Engineer: The target is a DUF1643 domain-containing protein from Lactobacillales.

Target sequence: MFEKVSETMKLEMMVNPERTHRYVLSRIWDKKKELATVVTIYPSGLEALQGDLTSLLIVNQLVELGYGGFHSVNLFSKVGLKSTNAGSLHQAWDEGTDEVIQICAEKSAVIIFAWGSIGETNKIAGARIEQVKEKLQKDAKKWRILSDAEGQAYFHPLASKVRSQWNVVPYKEASKK

Starting binder: DDDSRKEKQDLVYEILSLMWKVRGNPKVRKLWRRLFEVMFDDDEDDDDAIEKLREIKEEAERILAQ

Co-folded model of the target and the binder:
């Protein structure tokens, strides 16, 4: 004899009227559990249901860690970015980006910084990371990063050392070099 | 139901358009929170959400008129 098992996930997103910015994509599958905010570099697109490998990986890892959903937010909210060169990042966020990031962080138990090491190699992204961290200071106890099994940190979700199993650890400043 | 859902979606687009026009105004920051809470409150029925959205729209219009 078998039991039927059903699960649901609600997907919602907030975009500007011109559909040039995605401020948040939310995926929630259990409202009785805590939520995470996951901060990556920029959105993959405007498709809520048509997920990419990053989205699927985030869902699976957060389920394993015991969360009931997440808010996917970005350093740069502009849709359609193909690279992170300076011309591509110019005007790639606005005040709505910052407001939505802050609201999501307030409503989440943890804020997972999953932008990798871009801030060390890209001055625009580095400055943007500092702007976002400044806005999130009141939620600093919630700051988390992805680490591997050896304790190295600052990984993107798809990085080979973490994508099969996340270790979500308290944030600490990277060594300034 | 479908009509209420469409009206809710239309109001959200109108509000975002208004907020875009007045972006940078400190009073708009609270409107982002109110809008987010209405959009992502799964337990609220559409008619109650519509009333809240109309209030948000009126506030955005007042800010634009300043």
């Amino acid at each position: 004899m078998f039991e039927k098992v059903s699960e649901t996930m609600k997907l919602e997103m907030m975009v500007n009227p011109e559909r040039t910015h995605r401020y948040v994509l939310s995926r929630i599958w259990d409202k009785k559990k805590e939520l995470a905010t996951v901060v990556t570099i920029y959105p993959s697109g405007l498709e809520a249901l048509q997920g990419d490998l990053t989205s699927l990986l985030i869902v699976n890892q957060l389920v394993e860690l015991g969360y009931g959903g997440f808010h996917s937010v970005n350093l740069f909210s502009k849709v359609g970015l193909k690279s992170t060169n300076a011309g591509s990042l110019h005007q790639a966020w606005d005040e709505g980006t910052d407001e939505v990031i802050q609201i999501c962080a307030e409503k989440s138990a943890v804020i997972i910084f999953a932008w990798g090491s871009i801030g060390e190699t890209n001055k625009i992204a580095g400055a943007r990371i500092e702007q976002v961290k400044e806005k999130l200071q009141k939620d600093a106890k919630k700051w988390r990063i992805l680490s591997d099994a050896e304790g190295q940190a600052y990984f993107h979700p798809l990085a080979s050392k973490v994508r099969s199993q996340w270790n979500v650890v308290p944030y600490k400043e990277a060594s300034k070099k | 139901d479908d009509d209420s859902r469409k009206e809710k979606q239309d109001l959200v687009y109108e509000i975002l358009s208004l907020m875009w026009k007045v972006r940078g105004n400190p009073k708009v920051r609270k409107l982002w929170r109110r809008l987010f809470e209405v959009m992502f409150d799964d337990d609220e029925d559409d008619d109650d959400a519509i009333e809240k959205l109309r209030e948000i729209k009126e506030e955005a219009e007042r800010i634009l008129a300043q």

Analyst: All structures and effects on binding here are predictions, and none has been measured.

Engineer: The first trial changes the binder's aspartate 41 to glutamate, in helix 2. What happens?

Analyst: Predicted affinity is higher, and this becomes the parent. The starting design has no reliable placement, whereas Glu41 lies against the target's Lys107 and forms a salt bridge. The extra methylene probably helps the acid reach.

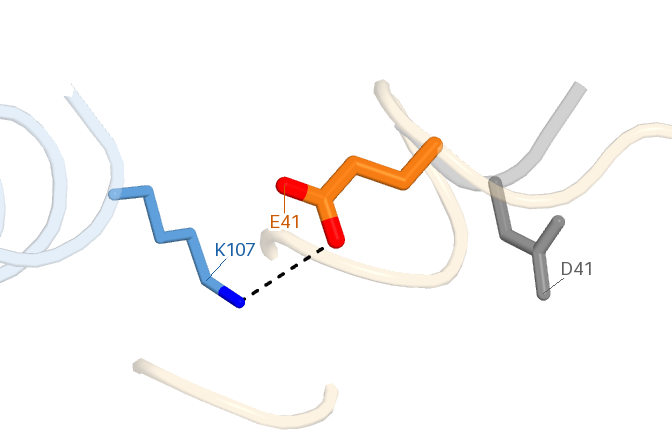
Aspartate 41 to glutamate near Lys107, with the old side chain gray, the new one orange and the target blue. Each close-up shows one of several predicted models, with close polar atoms joined by dashes; a bond that most other predictions lack is treated as absent in the text.

Engineer: What about glutamine 9 to arginine, in helix 1?

Analyst: Predicted affinity is about the same, so the parent stays. Neither side chain keeps steady contact with the target, although the binder's Trp32 now meets the target's Tyr23.

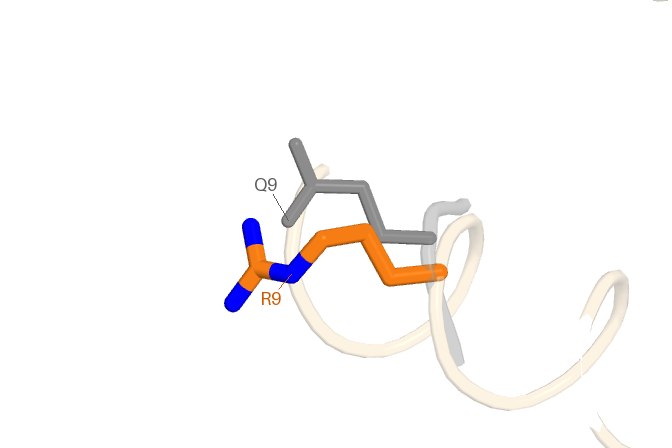
Glutamine 9 to arginine, with no target residue close enough to draw.

Engineer: And arginine 23 to tyrosine, in a loop, with methionine 39 to valine, in helix 2?

Analyst: The pair is computed to be strongly unfavorable. In the parent, Arg23 rests on the target's Glu95 and Met39 on its Met14. The variant has no dependable pose, and either swap could be responsible.

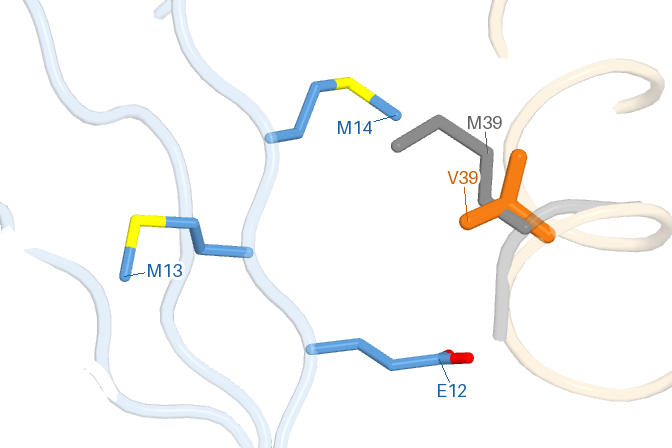
Methionine 39 to valine beside the target's Glu12, Met13 and Met14.

Engineer: What does methionine 39 to valine do alone?

Analyst: Predicted affinity is lower, and the pose is again uncertain. This parent may rely on the longer methionine's contact with the target's Met14. The drop is smaller than with the pair, suggesting that the tyrosine added to the harm.

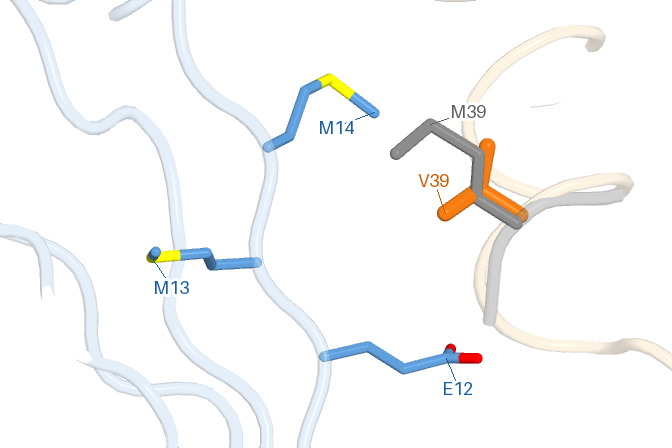
Methionine 39 to valine, with the target's Glu12, Met13 and Met14.

Engineer: Next is tyrosine 13 to aspartate, in helix 1, with phenylalanine 40 to isoleucine, in helix 2.

Analyst: Predicted affinity is much higher, and both swaps enter the parent. Asp13 sits against the target's Pro17, as the tyrosine did. Ile40 still covers the target's Glu12, Met13, Met14 and Val24, leaves Ser26, and adds a backbone hydrogen bond to Lys10.

The binder's Asp42 also bonds to Lys10, and its Phe36 reaches the target's Val100. The binder's Glu37 leaves Lys107, but so does its similarly charged Arg33. A smaller hydrophobic residue may seat the helix better, though neither swap can be credited separately.

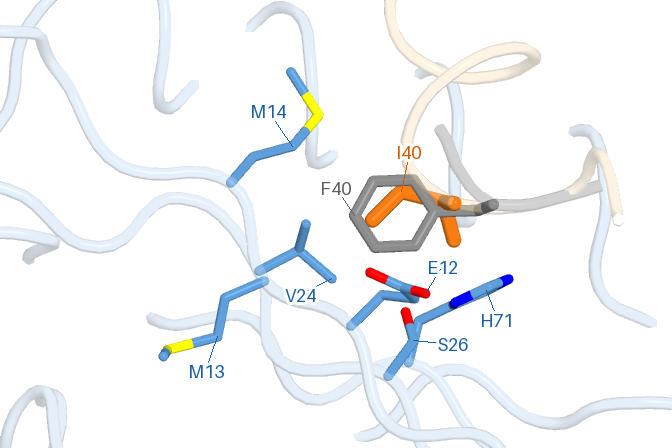
Phenylalanine 40 to isoleucine among the target's Glu12, Met13, Met14, Val24, Ser26 and His71.

Engineer: How does glutamate 41 to arginine fare?

Analyst: It is computed to be highly unfavorable. The salt bridge to the target's Lys107 disappears, and Arg41 finds no lasting partner, plausibly because the positive charges repel. The binder shifts: its Trp32 trades the target's Met14 and Val100 for Tyr23 and Glu95, and its Asp13 leaves Pro17.

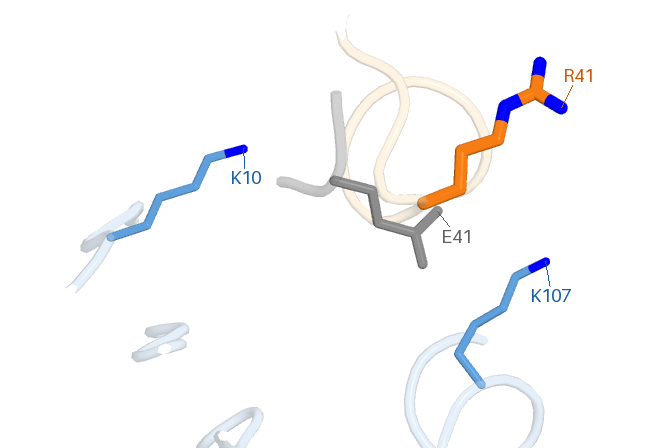
Glutamate 41 to arginine, with the target's Lys10 and Lys107.

Engineer: And arginine 29 to lysine, in helix 2?

Analyst: The swap is computed to be neutral and is not kept. Lysine preserves the salt bridge to the target's Glu99 without arginine's packing against it, so the charge seems to be what counts.

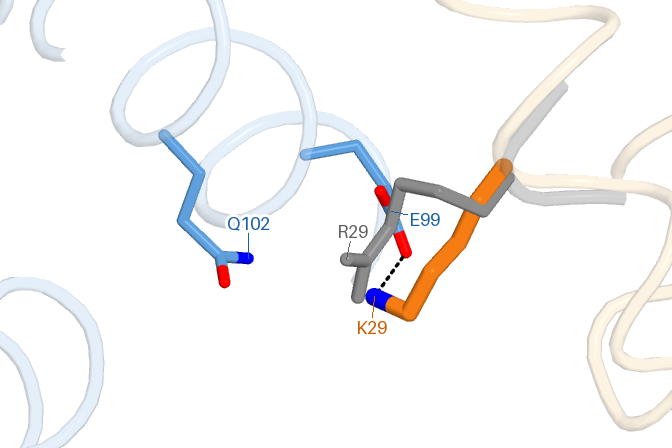
Arginine 29 to lysine near the target's Glu99 and Gln102.

Engineer: What about phenylalanine 36 to serine, on the same helix?

Analyst: Predicted affinity is far lower. The parent's ring nestles among the target's Met14, His71, Val100, Ile103, Cys104 and Lys107. With serine there is no reliable pose, probably because a small polar group cannot fill that largely hydrophobic pocket.

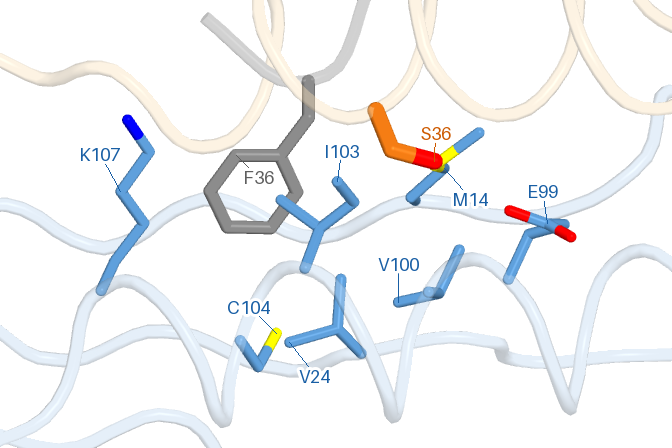
Phenylalanine 36 to serine, with target residues including Met14, Val100, Ile103 and Cys104.

Engineer: Now take arginine 23 to histidine with isoleucine 40 to asparagine.

Analyst: Together they are computed to be very unfavorable. His23 leans on the target's Glu95, which the arginine only grazed. Asn40 keeps the backbone bond to the target's Lys10 and adds a hydrogen bond to Ser26, but gives up the packing from Glu12 to Met14 and on Val24. That lost packing is a plausible cause, though the histidine may contribute.

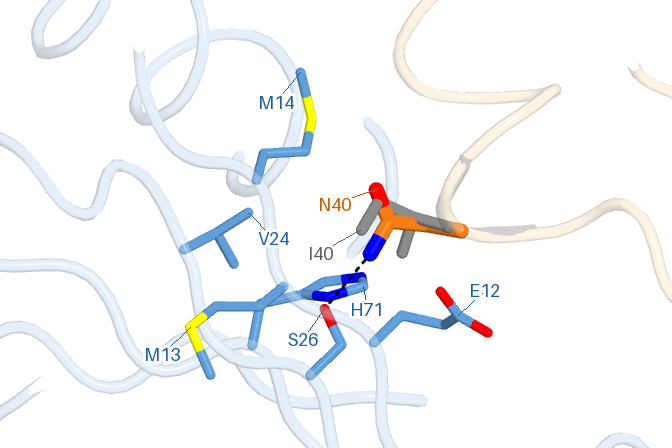
Isoleucine 40 to asparagine among the target's Glu12, Met13, Met14, Val24, Ser26 and His71.

Engineer: And valine 28 to asparagine, in helix 2?

Analyst: This is computed to be favorable and becomes the parent. Valine made no steady contact, while the asparagine amide hydrogen-bonds to the target's Glu95. The binder's Trp32 and Gly24 backbone bond to Glu95 too, and Trp32 meets the target's Tyr23. These gains apparently outweigh losing Arg29's packing on the target's Glu99 and Ile40's backbone bond to its Lys10.

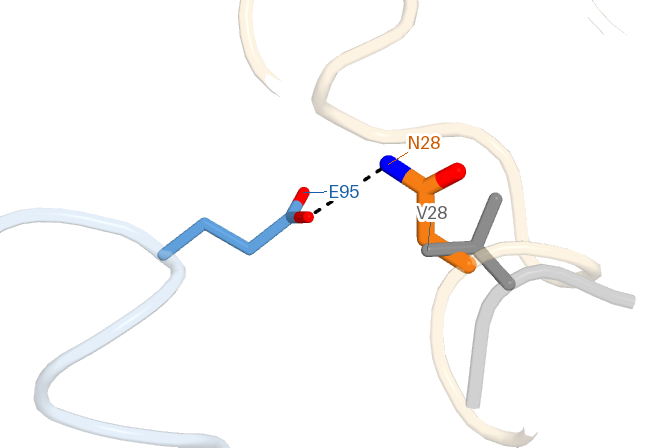
Valine 28 to asparagine beside the target's Glu95.

Engineer: What follows from aspartate 42 to valine, in the loop after helix 2?

Analyst: Predicted affinity is much lower, with no trustworthy pose. Asp42 bonds to the target's Lys10 through its backbone, so the contacts alone don't explain this. Valine, which branches next to the backbone, may disfavor the loop shape required.

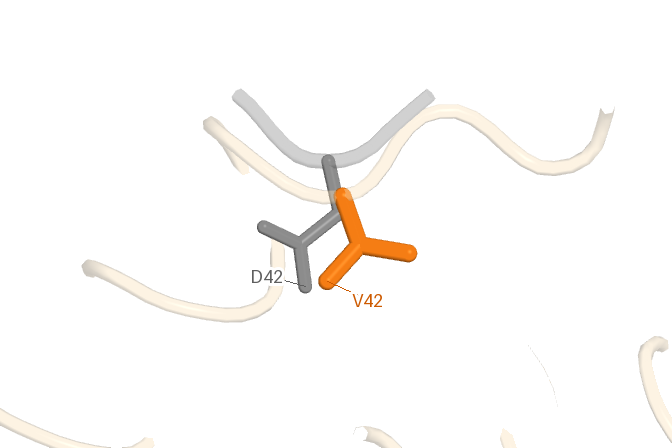
Aspartate 42 to valine, with no target residue in range.

Engineer: How about arginine 23 to lysine with glutamate 41 to leucine?

Analyst: The combination is computed to be unfavorable. Lys23 only brushes the target's Glu95, like the arginine. Leu41 still lies against the target's Lys107 and gains a backbone bond to Lys31, but cannot form the salt bridge. The binder's Trp32 also loses its bond to Glu95. The missing charge pair may matter, although the swaps aren't separated.

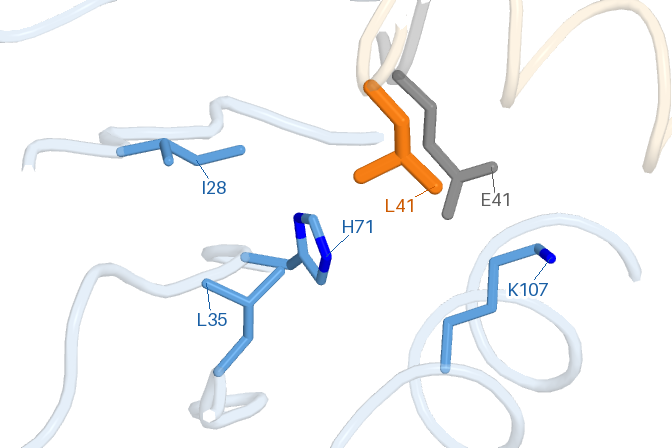
Glutamate 41 to leucine near the target's Ile28, Leu35, His71 and Lys107.

Engineer: What does glutamine 9 to arginine do on this parent?

Analyst: Predicted affinity is essentially unchanged, and the parent stands. Gln9 skims the target's Arg19, and arginine puts a like charge nearby at no evident cost. The binder's Met39 also settles against the target's Met14.

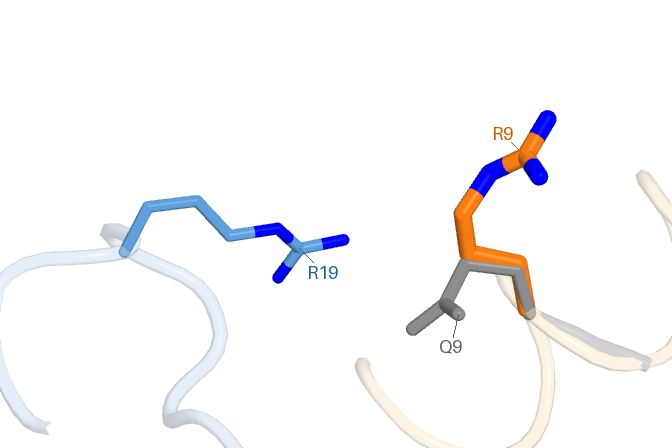
Glutamine 9 to arginine near the target's Arg19.

Engineer: And aspartate 46 to proline, in helix 3?

Analyst: It is computed to be neutral and is set aside. Neither residue engages the target steadily. The binder's Trp20 slips off the target's Asp94, apparently with little consequence.

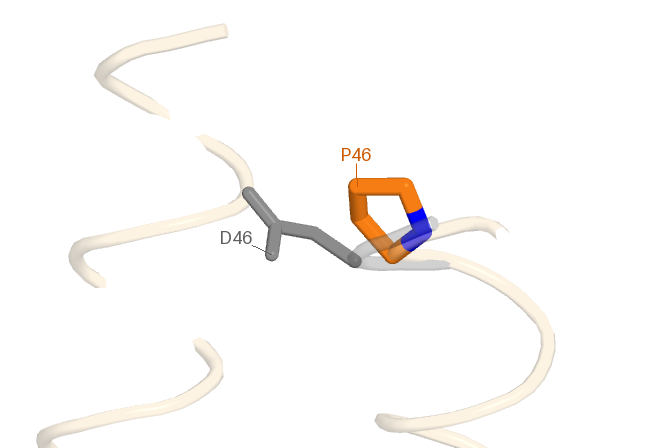
Aspartate 46 to proline, with no target residue near enough to show.

Engineer: Next is glutamate 14 to glutamine, in helix 1, with methionine 39 to valine.

Analyst: Predicted affinity holds level, so neither is kept. The binder's position 14 has no steady contact either way. Met39 now only grazes the target's Glu12, Met13 and Met14, while valine sits against Met14.

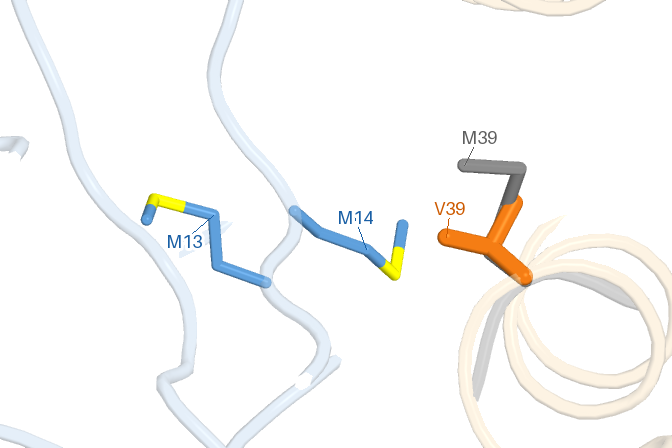
Methionine 39 to valine beside the target's Met13 and Met14.

Engineer: What about tryptophan 32 to lysine, in helix 2, with aspartate 42 to phenylalanine?

Analyst: Predicted affinity is far lower, and the binder has no dependable placement. In the parent, Trp32 spans the target's Met14, Tyr23, Gly96, Glu99 and Val100 and bonds to Glu95, while Asp42's backbone holds Lys10. Lysine probably cannot replace that broad ring, but the loop swap could also be responsible.

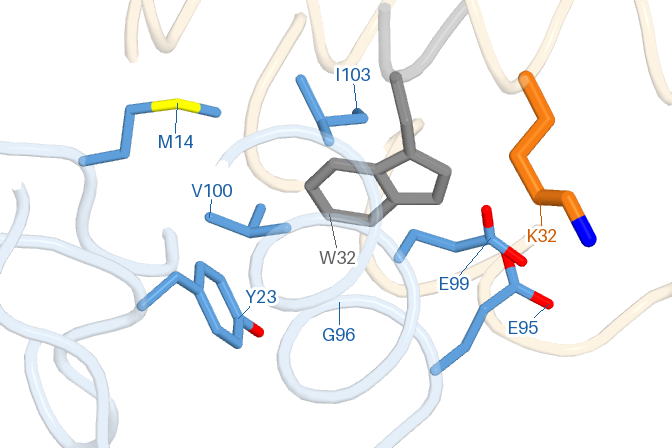
Tryptophan 32 to lysine, laid onto the parent's pose, with target residues including Met14, Tyr23, Glu95 and Val100.

Engineer: And methionine 39 to isoleucine with aspartate 42 to methionine?

Analyst: The pair is computed to be neutral, leaving the parent in place. Ile39 rests on the target's Met14, which methionine only brushed, and Met42 retains the backbone bond to its Lys10. So position 42 can do without an acid, at least alongside Ile39.

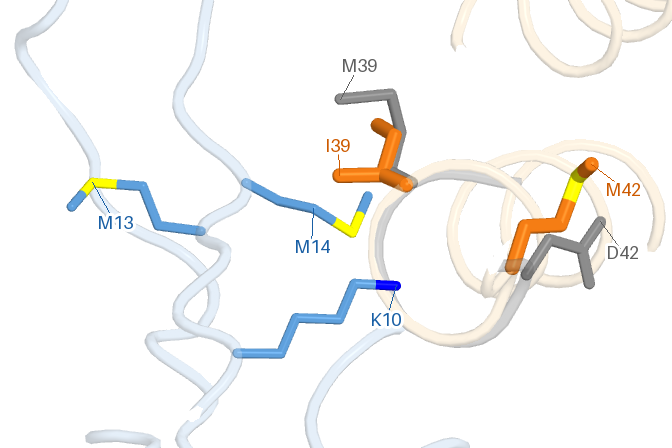
Methionine 39 to isoleucine and aspartate 42 to methionine, with the target's Lys10, Met13 and Met14.

Engineer: What does methionine 39 to valine do alone on this parent?

Analyst: Predicted affinity is about the same, and it is not adopted. Valine again lies closer against the target's Met14, while the binder's Trp20 leaves Asp94. This swap was computed to be unfavorable earlier, so the contacts gained since may make position 39 less critical.

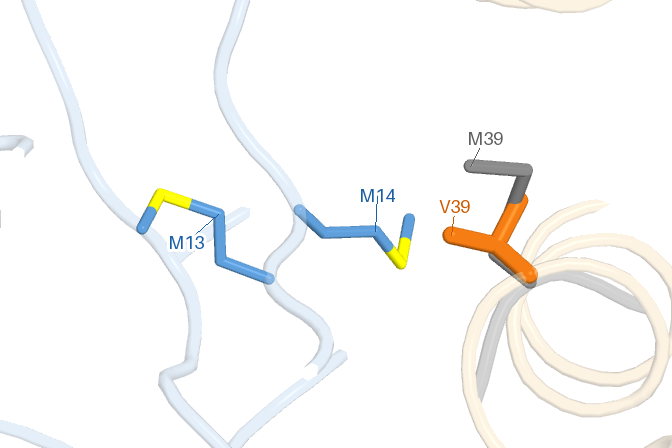
Methionine 39 to valine, with the target's Met13 and Met14.

Engineer: Which design comes out best overall?

Analyst: The current parent, carrying Asp13, Asn28, Ile40 and Glu41. Its modelled interface is confident, and its predicted affinity is far higher than the starting design's.

Final binder: DDDSRKEKQDLVDEILSLMWKVRGNPKNRKLWRRLFEVMIEDDEDDDDAIEKLREIKEEAERILAQ

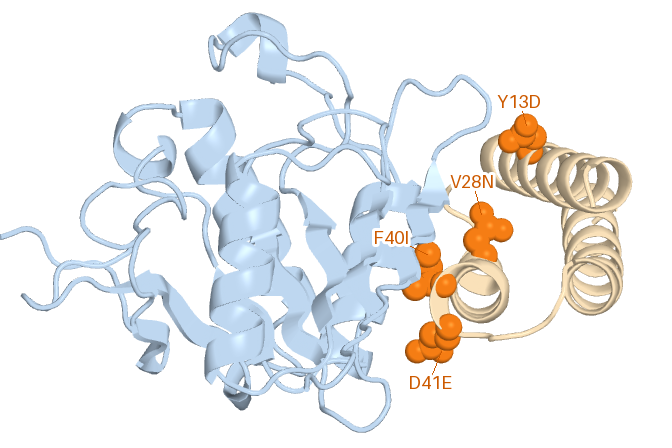
The final complex, with the target pale blue, the binder pale orange and the changed side chains as orange spheres.

Engineer: What does this target want from a binder?

Analyst: The predictions favor a helix that lays large hydrophobic side chains around the target's Met14 and Val100: aromatic rings at binder positions 32 and 36, and isoleucine at 40. The evidence is clearest for Phe36, since the others changed only in pairs.

Around that core, they favor an asparagine at 28 bonding to the target's Glu95, a positive residue at 29 facing Glu99, and glutamate at 41 facing Lys107. The final model also pairs the binder's Asp13 with Arg19, Arg33 with Glu106, Glu37 with Lys107, and Asp43 with Lys10 and Lys31.

They disfavor polar replacements in the core, a positive charge at 41 and valine at 42. Binder positions 9, 14 and 46 tolerate the swaps tried, while 39 accepts valine or isoleucine only in the later parent.